Editing a nanobody against pyridoxamine 5'-phosphate oxidase

The starting design is a nanobody that rests its CDR2 and CDR3 loops against pyridoxamine 5'-phosphate oxidase from Streptomyces.

Target sequence: MTRAPARTAQQRKHDTLHRLEHDVDVWVATAAEDGGAPQLAPLSYVWDGAVLLVAAPVTTPTGRALHDTGVARLAVGPADDVVMIEGVAVAVPPADLPEEDAEIFAGKTGFDPRELAAPHLYFLIRPQRIRSWRTREEETGECEVMRDGEWLVAG

Starting nanobody: EVQLVESGGGLVKPGGSLRLSCAASGFTVGSSVMAWFRQAPGKEREFVSAILIGGWTEYADSVKGRFTISRDNAKNSLYLQMNSLRAEDTAVYYCARKKSWLGKFGEEEFEYWGQGTLVTVSS

In silico complex, binder last:
Amino acid sequence: MTRAPARTAQQRKHDTLHRLEHDVDVWVATAAEDGGAPQLAPLSYVWDGAVLLVAAPVTTPTGRALHDTGVARLAVGPADDVVMIEGVAVAVPPADLPEEDAEIFAGKTGFDPRELAAPHLYFLIRPQRIRSWRTREEETGECEVMRDGEWLVAG
Amino acid sequence: EVQLVESGGGLVKPGGSLRLSCAASGFTVGSSVMAWFRQAPGKEREFVSAILIGGWTEYADSVKGRFTISRDNAKNSLYLQMNSLRAEDTAVYYCARKKSWLGKFGEEEFEYWGQGTLVTVSS
Repeated sequence: MTRAPARTAQQRKHDTLHRLEHDVDVWVATAAEDGGAPQLAPLSYVWDGAVLLVAAPVTTPTGRALHDTGVARLAVGPADDVVMIEGVAVAVPPADLPEEDAEIFAGKTGFDPRELAAPHLYFLIRPQRIRSWRTREEETGECEVMRDGEWLVAG
Repeated sequence: EVQLVESGGGLVKPGGSLRLSCAASGFTVGSSVMAWFRQAPGKEREFVSAILIGGWTEYADSVKGRFTISRDNAKNSLYLQMNSLRAEDTAVYYCARKKSWLGKFGEEEFEYWGQGTLVTVSS
């Protein structure tokens, strides 16, 4: 069976956006403040075309690290169809998020942080760099689809 | 009552600069996604720039590097610094407040609009 050829830059961007639009869960990696082991946890998300909205309990290591550092590494999709994101985050108390956005989150994820006993924060995460690849050729070649917060291919 | 009032428009030569202001009342600018749009004669109103909740900014490709959006939460105001102006920048400029924090910047996503301020770039 021959391997699929490397995708064009336009196709890689399209497939990356399709993944973001249709998946509901993302792996979130955060750095430990004191040089300890990093945290890695799955969170449900909404993608709006530019940012990810996630929610995490304030008491978990991931929730604290997102709040305290404002940075994260994200991975969406299976390991053989990679989408890796470097992002910056802003914490949002549930009372500050517009009701329409909270309803979109709950409807898409099946999870409404506003109704849970454990306190949560929402986080708006804006991608700064995105790399996507399916093959070795893509990984070692041109796998970057976003740099400095900007898509590298127009449209 | 929500109001947006633009000012600072006028006549300027190509290569010149203008600073537009938008005074907001009835809500807090810092808690909203705010944008500038513009409409040239005979054209549809088009997105120019936005400032998001985290302070992140977006720009239309045609204005990137020349225009800078900003806000002053103490004055509850939004600004657009326009440098290196060109004839194609001639338009009525509108300040707008988005309905939600998420989503794209189509004009249907914005619920409150100012009256507009005219910018004319001409020699």

Residues are numbered sequentially along each chain, not by an antibody scheme. In CDR2, the binder's Trp56 lies on a largely hydrophobic patch of target strands, while its Glu58 forms a salt bridge with target Arg126. In CDR3, binder residues 100 to 103 reach from the target helix bearing Asp101 to the loop bearing Asp48. The binder's framework adds a salt bridge from Lys64 to target Glu150.

All structures and outcomes here are computed: a predicted interface score, not an experiment, judges each variant. The comparison is always with the parent, the best design so far.

1. Trp56Gln and Gly103Arg. The binder's Trp56 covers target Val51, Val88, Val90, Leu124 and Arg126, and its Gly103 makes a backbone hydrogen bond to target Asp48. The variant comes out far behind in the prediction, with no reliable placement on the target. Losing a broad aromatic surface could explain this, as could crowding the loop with arginine.

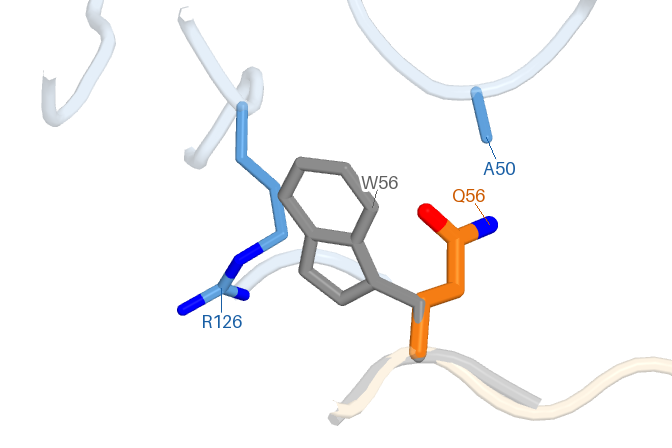
Trp56Gln near target Ala50 and Arg126, with the old binder laid onto the new pose, the old side chain in gray, the new in orange and target residues in blue. Dashes in these pictures mark polar contacts in a single prediction; the discussion ignores those that don't recur across predictions.

2. Ser100Asp and Gly103Asp. In the parent, Ser100 hydrogen-bonds to target Asp101, and the Gly103 backbone to target Asp48. These edits are expected to hurt badly, and the binder's position becomes uncertain. Both put negative charge beside a target carboxylate, so repulsion is a likely cause.

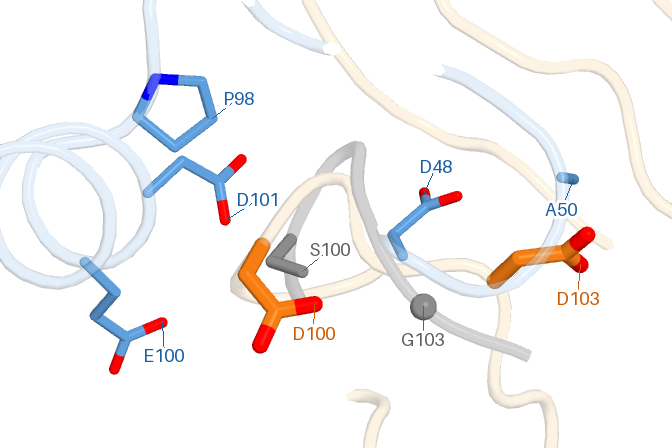
Ser100Asp and Gly103Asp with target Asp48, Ala50, Pro98, Glu100 and Asp101.

3. Ser100Asn and Leu102Thr. The binder's serine bonds to target Asp101, while its leucine nestles against target Asp48, Leu53 and Asp101. By the score, the result is far inferior, and no dependable pose emerges. Asparagine can still donate a hydrogen bond, so suspicion falls more on threonine, which is shorter and more polar than leucine.

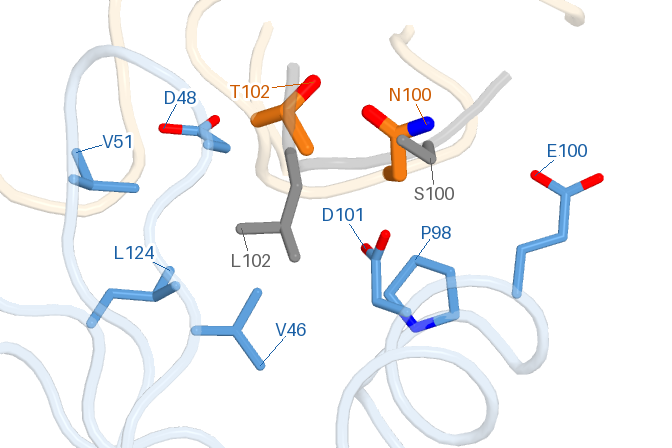
Ser100Asn and Leu102Thr among target Val46, Asp48, Val51, Pro98, Glu100, Asp101 and Leu124.

4. Ile53Val and Lys104Pro. Both binder residues are peripheral, with Ile53 grazing target Leu124 and Lys104 grazing target Asp48. The pair is predicted to be helpful, and this variant becomes the parent. Neither new residue keeps a steady hold on the target, but binder Leu102 gains a backbone hydrogen bond to target Asp101 as binder Ser100 loses its bond there. Proline may settle the loop into a better shape, although its effect cannot be separated from the valine's.

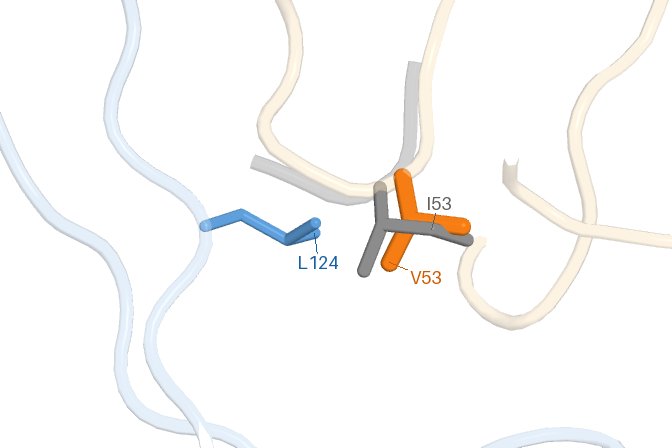
Ile53Val shown with target Leu124.

5. Lys99Glu and Gly103Asp. The binder's Lys99 brushes target Pro98 and Glu100, and its Gly103 still bonds to target Asp48. The prediction puts this variant far behind the parent, without a trustworthy pose. A plausible reading is that CDR3 becomes too negative for the acidic surface it faces.

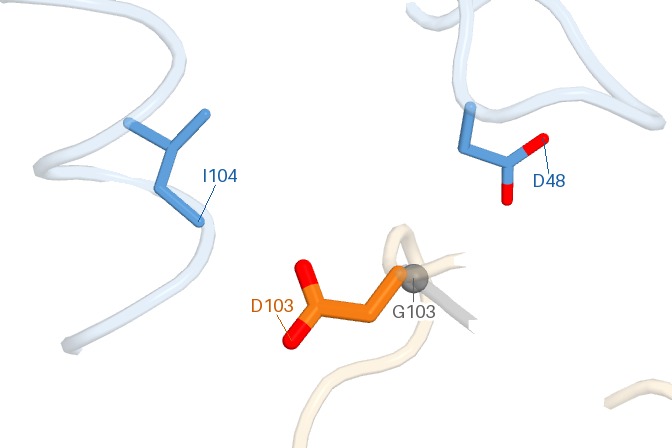
Gly103Asp with target Asp48 and Ile104.

6. Leu52Ala and Leu102Trp. Binder Leu52 lightly touches target Val51 and Arg126. Binder Leu102 fits against target Asp48, Leu53 and Asp101, bonding to the last through its backbone. Together the edits are predicted to be very harmful, leaving the new contacts unresolved. Tryptophan may be too bulky for the leucine's space, and alanine may remove support from CDR2.

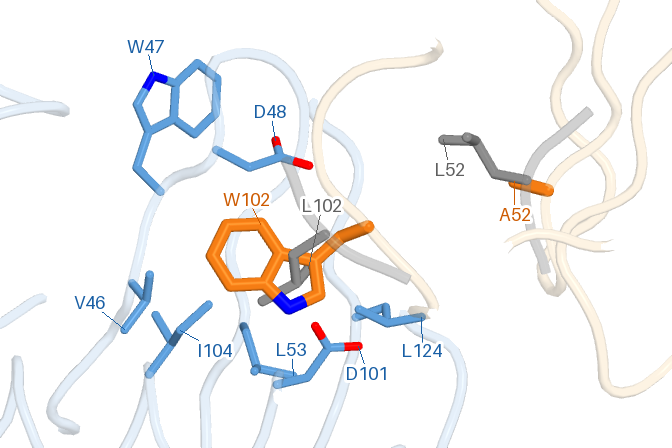
Leu52Ala and Leu102Trp with target Val46, Trp47, Asp48, Leu53, Asp101, Ile104 and Leu124.

7. Ser100Gly. In the current parent, this serine only skims target Pro98, Glu100 and Asp101. The edit comes out ahead in the prediction and is carried forward. Glycine skims the same residues, while the binder's framework Asp61 gains a hydrogen bond to the backbone of target Gly155. The local contacts do not explain the gain, though a small shift in how the binder sits might.

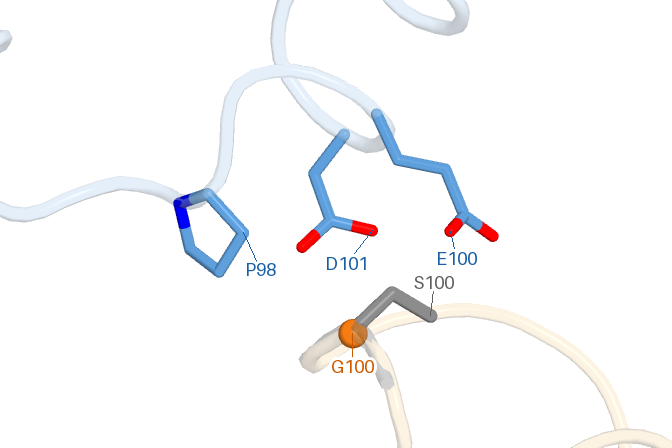
Ser100Gly beside target Pro98, Glu100 and Asp101.

8. Glu58Tyr and Trp101Gln. Binder Glu58 pairs with target Arg126. Binder Trp101 lies against target Val92, Leu97, Pro98 and Leu124, with a backbone hydrogen bond to target Asp101. This combination is expected to hurt greatly, and the binder cannot be placed with confidence. It gives up both a charge pair and a large hydrophobic ring system, and either loss could be responsible.

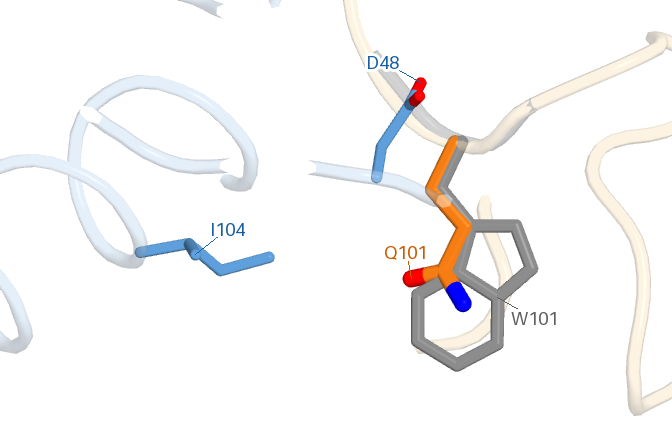
Trp101Gln with target Asp48 and Ile104, the old binder overlaid on the new pose.

9. Leu102His. The parent's leucine sits among target Asp48, Leu53 and Asp101, its backbone bonded to that Asp101. Histidine is far inferior by the score and yields no convincing complex. Because the edit stands alone, the loss can be assigned to binder position 102. The likely need is for an aliphatic side chain against target Leu53, a role that a flat, polar ring fills poorly.

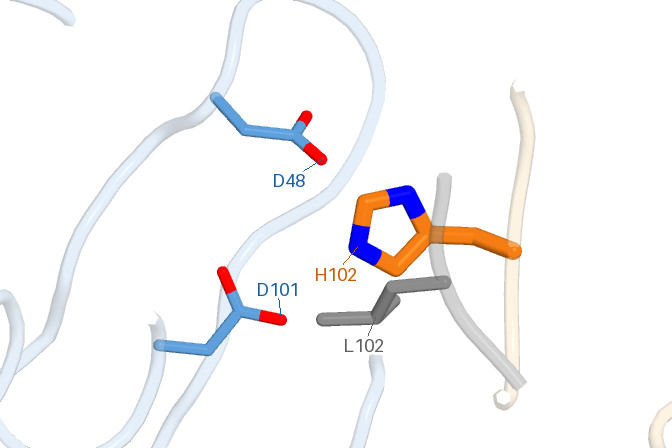
Leu102His with target Asp48 and Asp101, the old binder overlaid on the new pose.

10. Trp56Phe and Glu108Leu. The binder's Trp56 spans the target's valine-rich patch along with Leu124 and Arg126, whereas binder Glu108 has no lasting target contact. The variant falls far behind in the prediction, and its pose is uncertain. Phenylalanine may be too small to cover the patch, though an indirect effect of the leucine on CDR3 cannot be excluded.

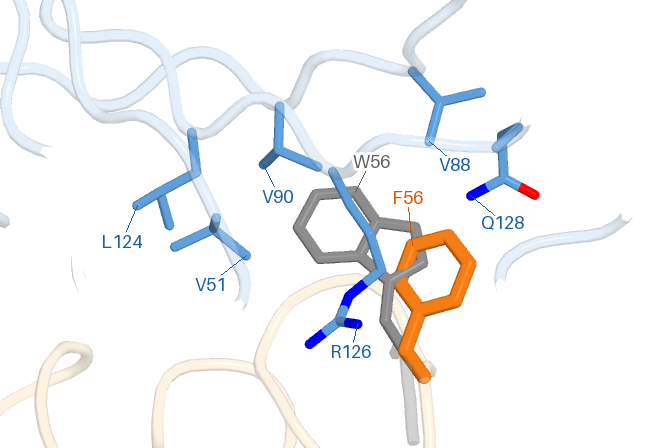
Trp56Phe with target Val51, Val88, Val90, Leu124, Arg126 and Gln128.

11. Trp56Arg and Gly103Asp. These edits replace the binder's tryptophan on the strand patch and its glycine bonded to target Asp48. They are predicted to be strongly harmful, with no clear docking arrangement. Arginine would bring positive charge to hydrophobic residues and target Arg126, while aspartate would face another aspartate, so both are plausible mismatches.

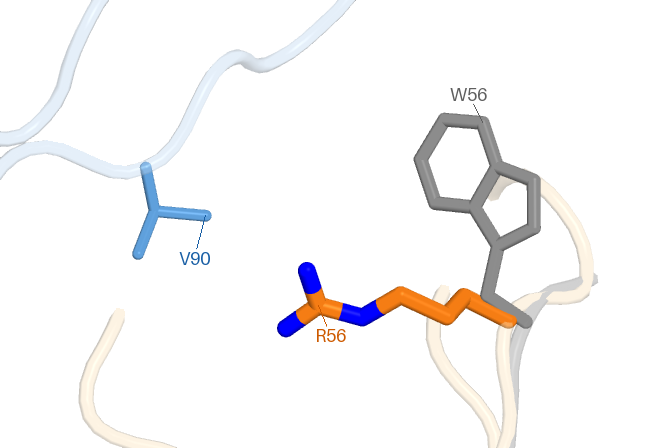
Trp56Arg with target Val90, the old binder overlaid on the new pose.

12. Trp56Phe and Glu58Leu. In the parent, both residues meet target Arg126, the tryptophan as part of its packing surface and the glutamate through a salt bridge. Changing them is expected to hurt severely, and no reliable contacts can be read. A smaller ring and a lost charge probably loosen the fit of CDR2, even though both replacements are hydrophobic.

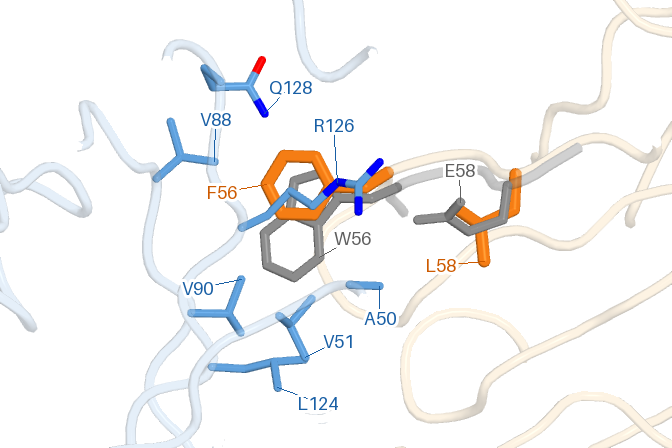
Trp56Phe and Glu58Leu with target Ala50, Val51, Val88, Val90, Leu124, Arg126 and Gln128.

13. Gly54Glu and Lys99Ala. Binder Gly54 makes only glancing contact with target Val90, as binder Lys99 does with target Glu100. The score rates the variant far inferior, and its placement is doubtful. Such light contacts hardly explain so large a drop. Glutamate may distort the CDR2 turn or sit poorly by the valine, and the lysine's charge may have suited the acidic helix.

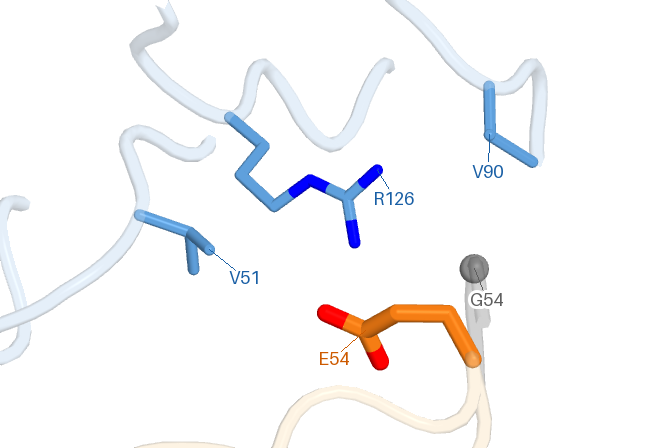
Gly54Glu with target Val51, Val90 and Arg126.

14. Gly100Asn and Glu109Asp. The binder's Gly100 just reaches target Pro98, Glu100 and Asp101, while its Glu109 has no consistent partner on the target. This variant is superior by the score and becomes the parent. The new Asn100 rests against target Glu100 and Asp101 and hydrogen-bonds to the latter, whereas binder Asp109 makes no steady contact. A neutral amide suits an acidic neighbor, making asparagine the likelier contributor, although the edits are not tested separately.

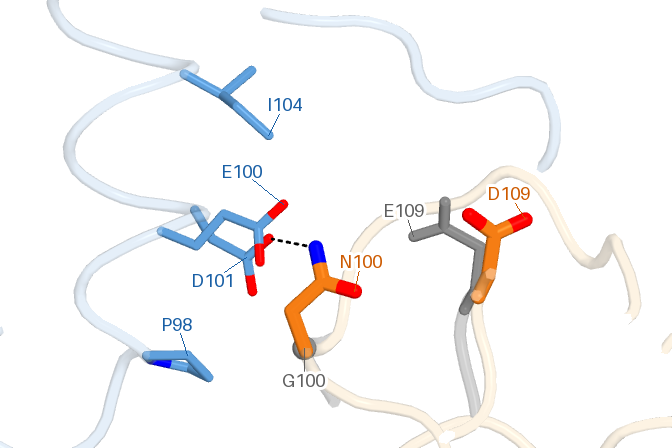
Gly100Asn and Glu109Asp with target Pro98, Glu100, Asp101 and Ile104.

15. Asn100Leu and Phe105Trp. Binder Asn100 lies against target Glu100 and bonds to target Asp101, while binder Phe105 has no stable target contact. The pair comes out far behind in the prediction, with no credible pose. Leucine is close to asparagine in size, but its side chain cannot hydrogen-bond to the carboxylates. That may be the cause, or the larger ring at binder position 105 may disturb the loop.

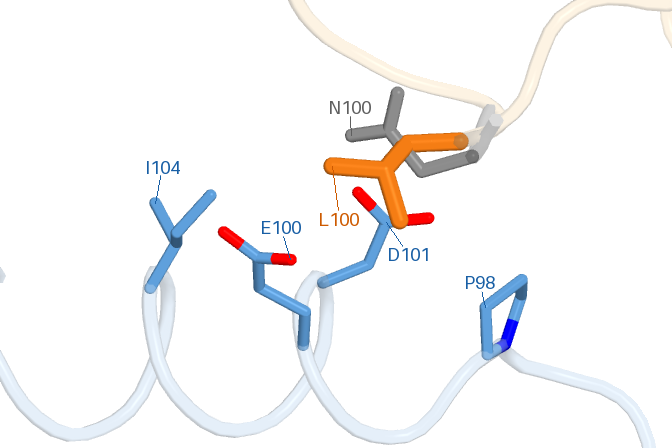
Asn100Leu with target Pro98, Glu100, Asp101 and Ile104.

The best design is variant 14, which differs from the start by Ile53Val, Ser100Asn, Lys104Pro and Glu109Asp. It comes out far ahead of the starting design, and its interface is predicted with confidence.

Final nanobody: EVQLVESGGGLVKPGGSLRLSCAASGFTVGSSVMAWFRQAPGKEREFVSAILVGGWTEYADSVKGRFTISRDNAKNSLYLQMNSLRAEDTAVYYCARKKNWLGPFGEEDFEYWGQGTLVTVSS

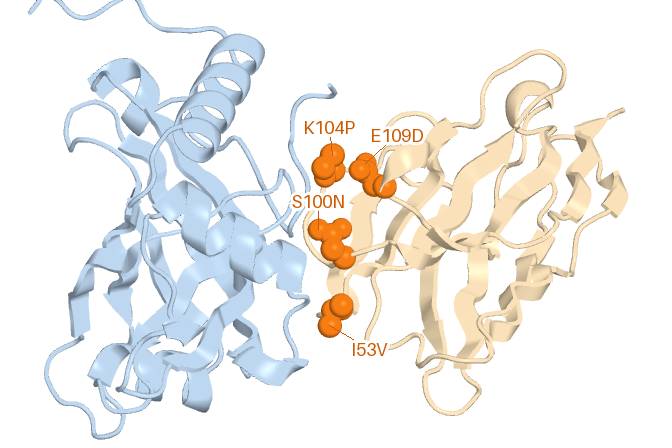
The whole final complex, with the target in pale blue, the binder in pale orange and side chains that differ from the start as orange spheres.

Against this target, the predictions favor a binder that keeps its hydrophobic anchors and refines the residues around them. In CDR2, that means a broad aromatic Trp56 over the strand patch and an acidic Glu58 paired with target Arg126. Hydrogen bonds support them, from the binder's Thr57 backbone to that arginine and from its Asp61 to the backbone of target Gly155.

In CDR3, they favor Trp101 against the target's hydrophobic surface around Val92 and Pro98, an aliphatic Leu102 reaching target Leu53, and a compact Gly103. The backbone of this stretch hydrogen-bonds to target Asp101 and Asp48. The best design flanks it with a neutral hydrogen-bond donor, Asn100, and a rigid Pro104.

The predictions argue against adding acidic side chains at binder positions 99, 100 and 103, shrinking either interface tryptophan, removing the charge of Glu58, or giving position 102 a polar or bulky replacement. Among these losses only Leu102His is isolated, so the other cautions are inferences from paired edits.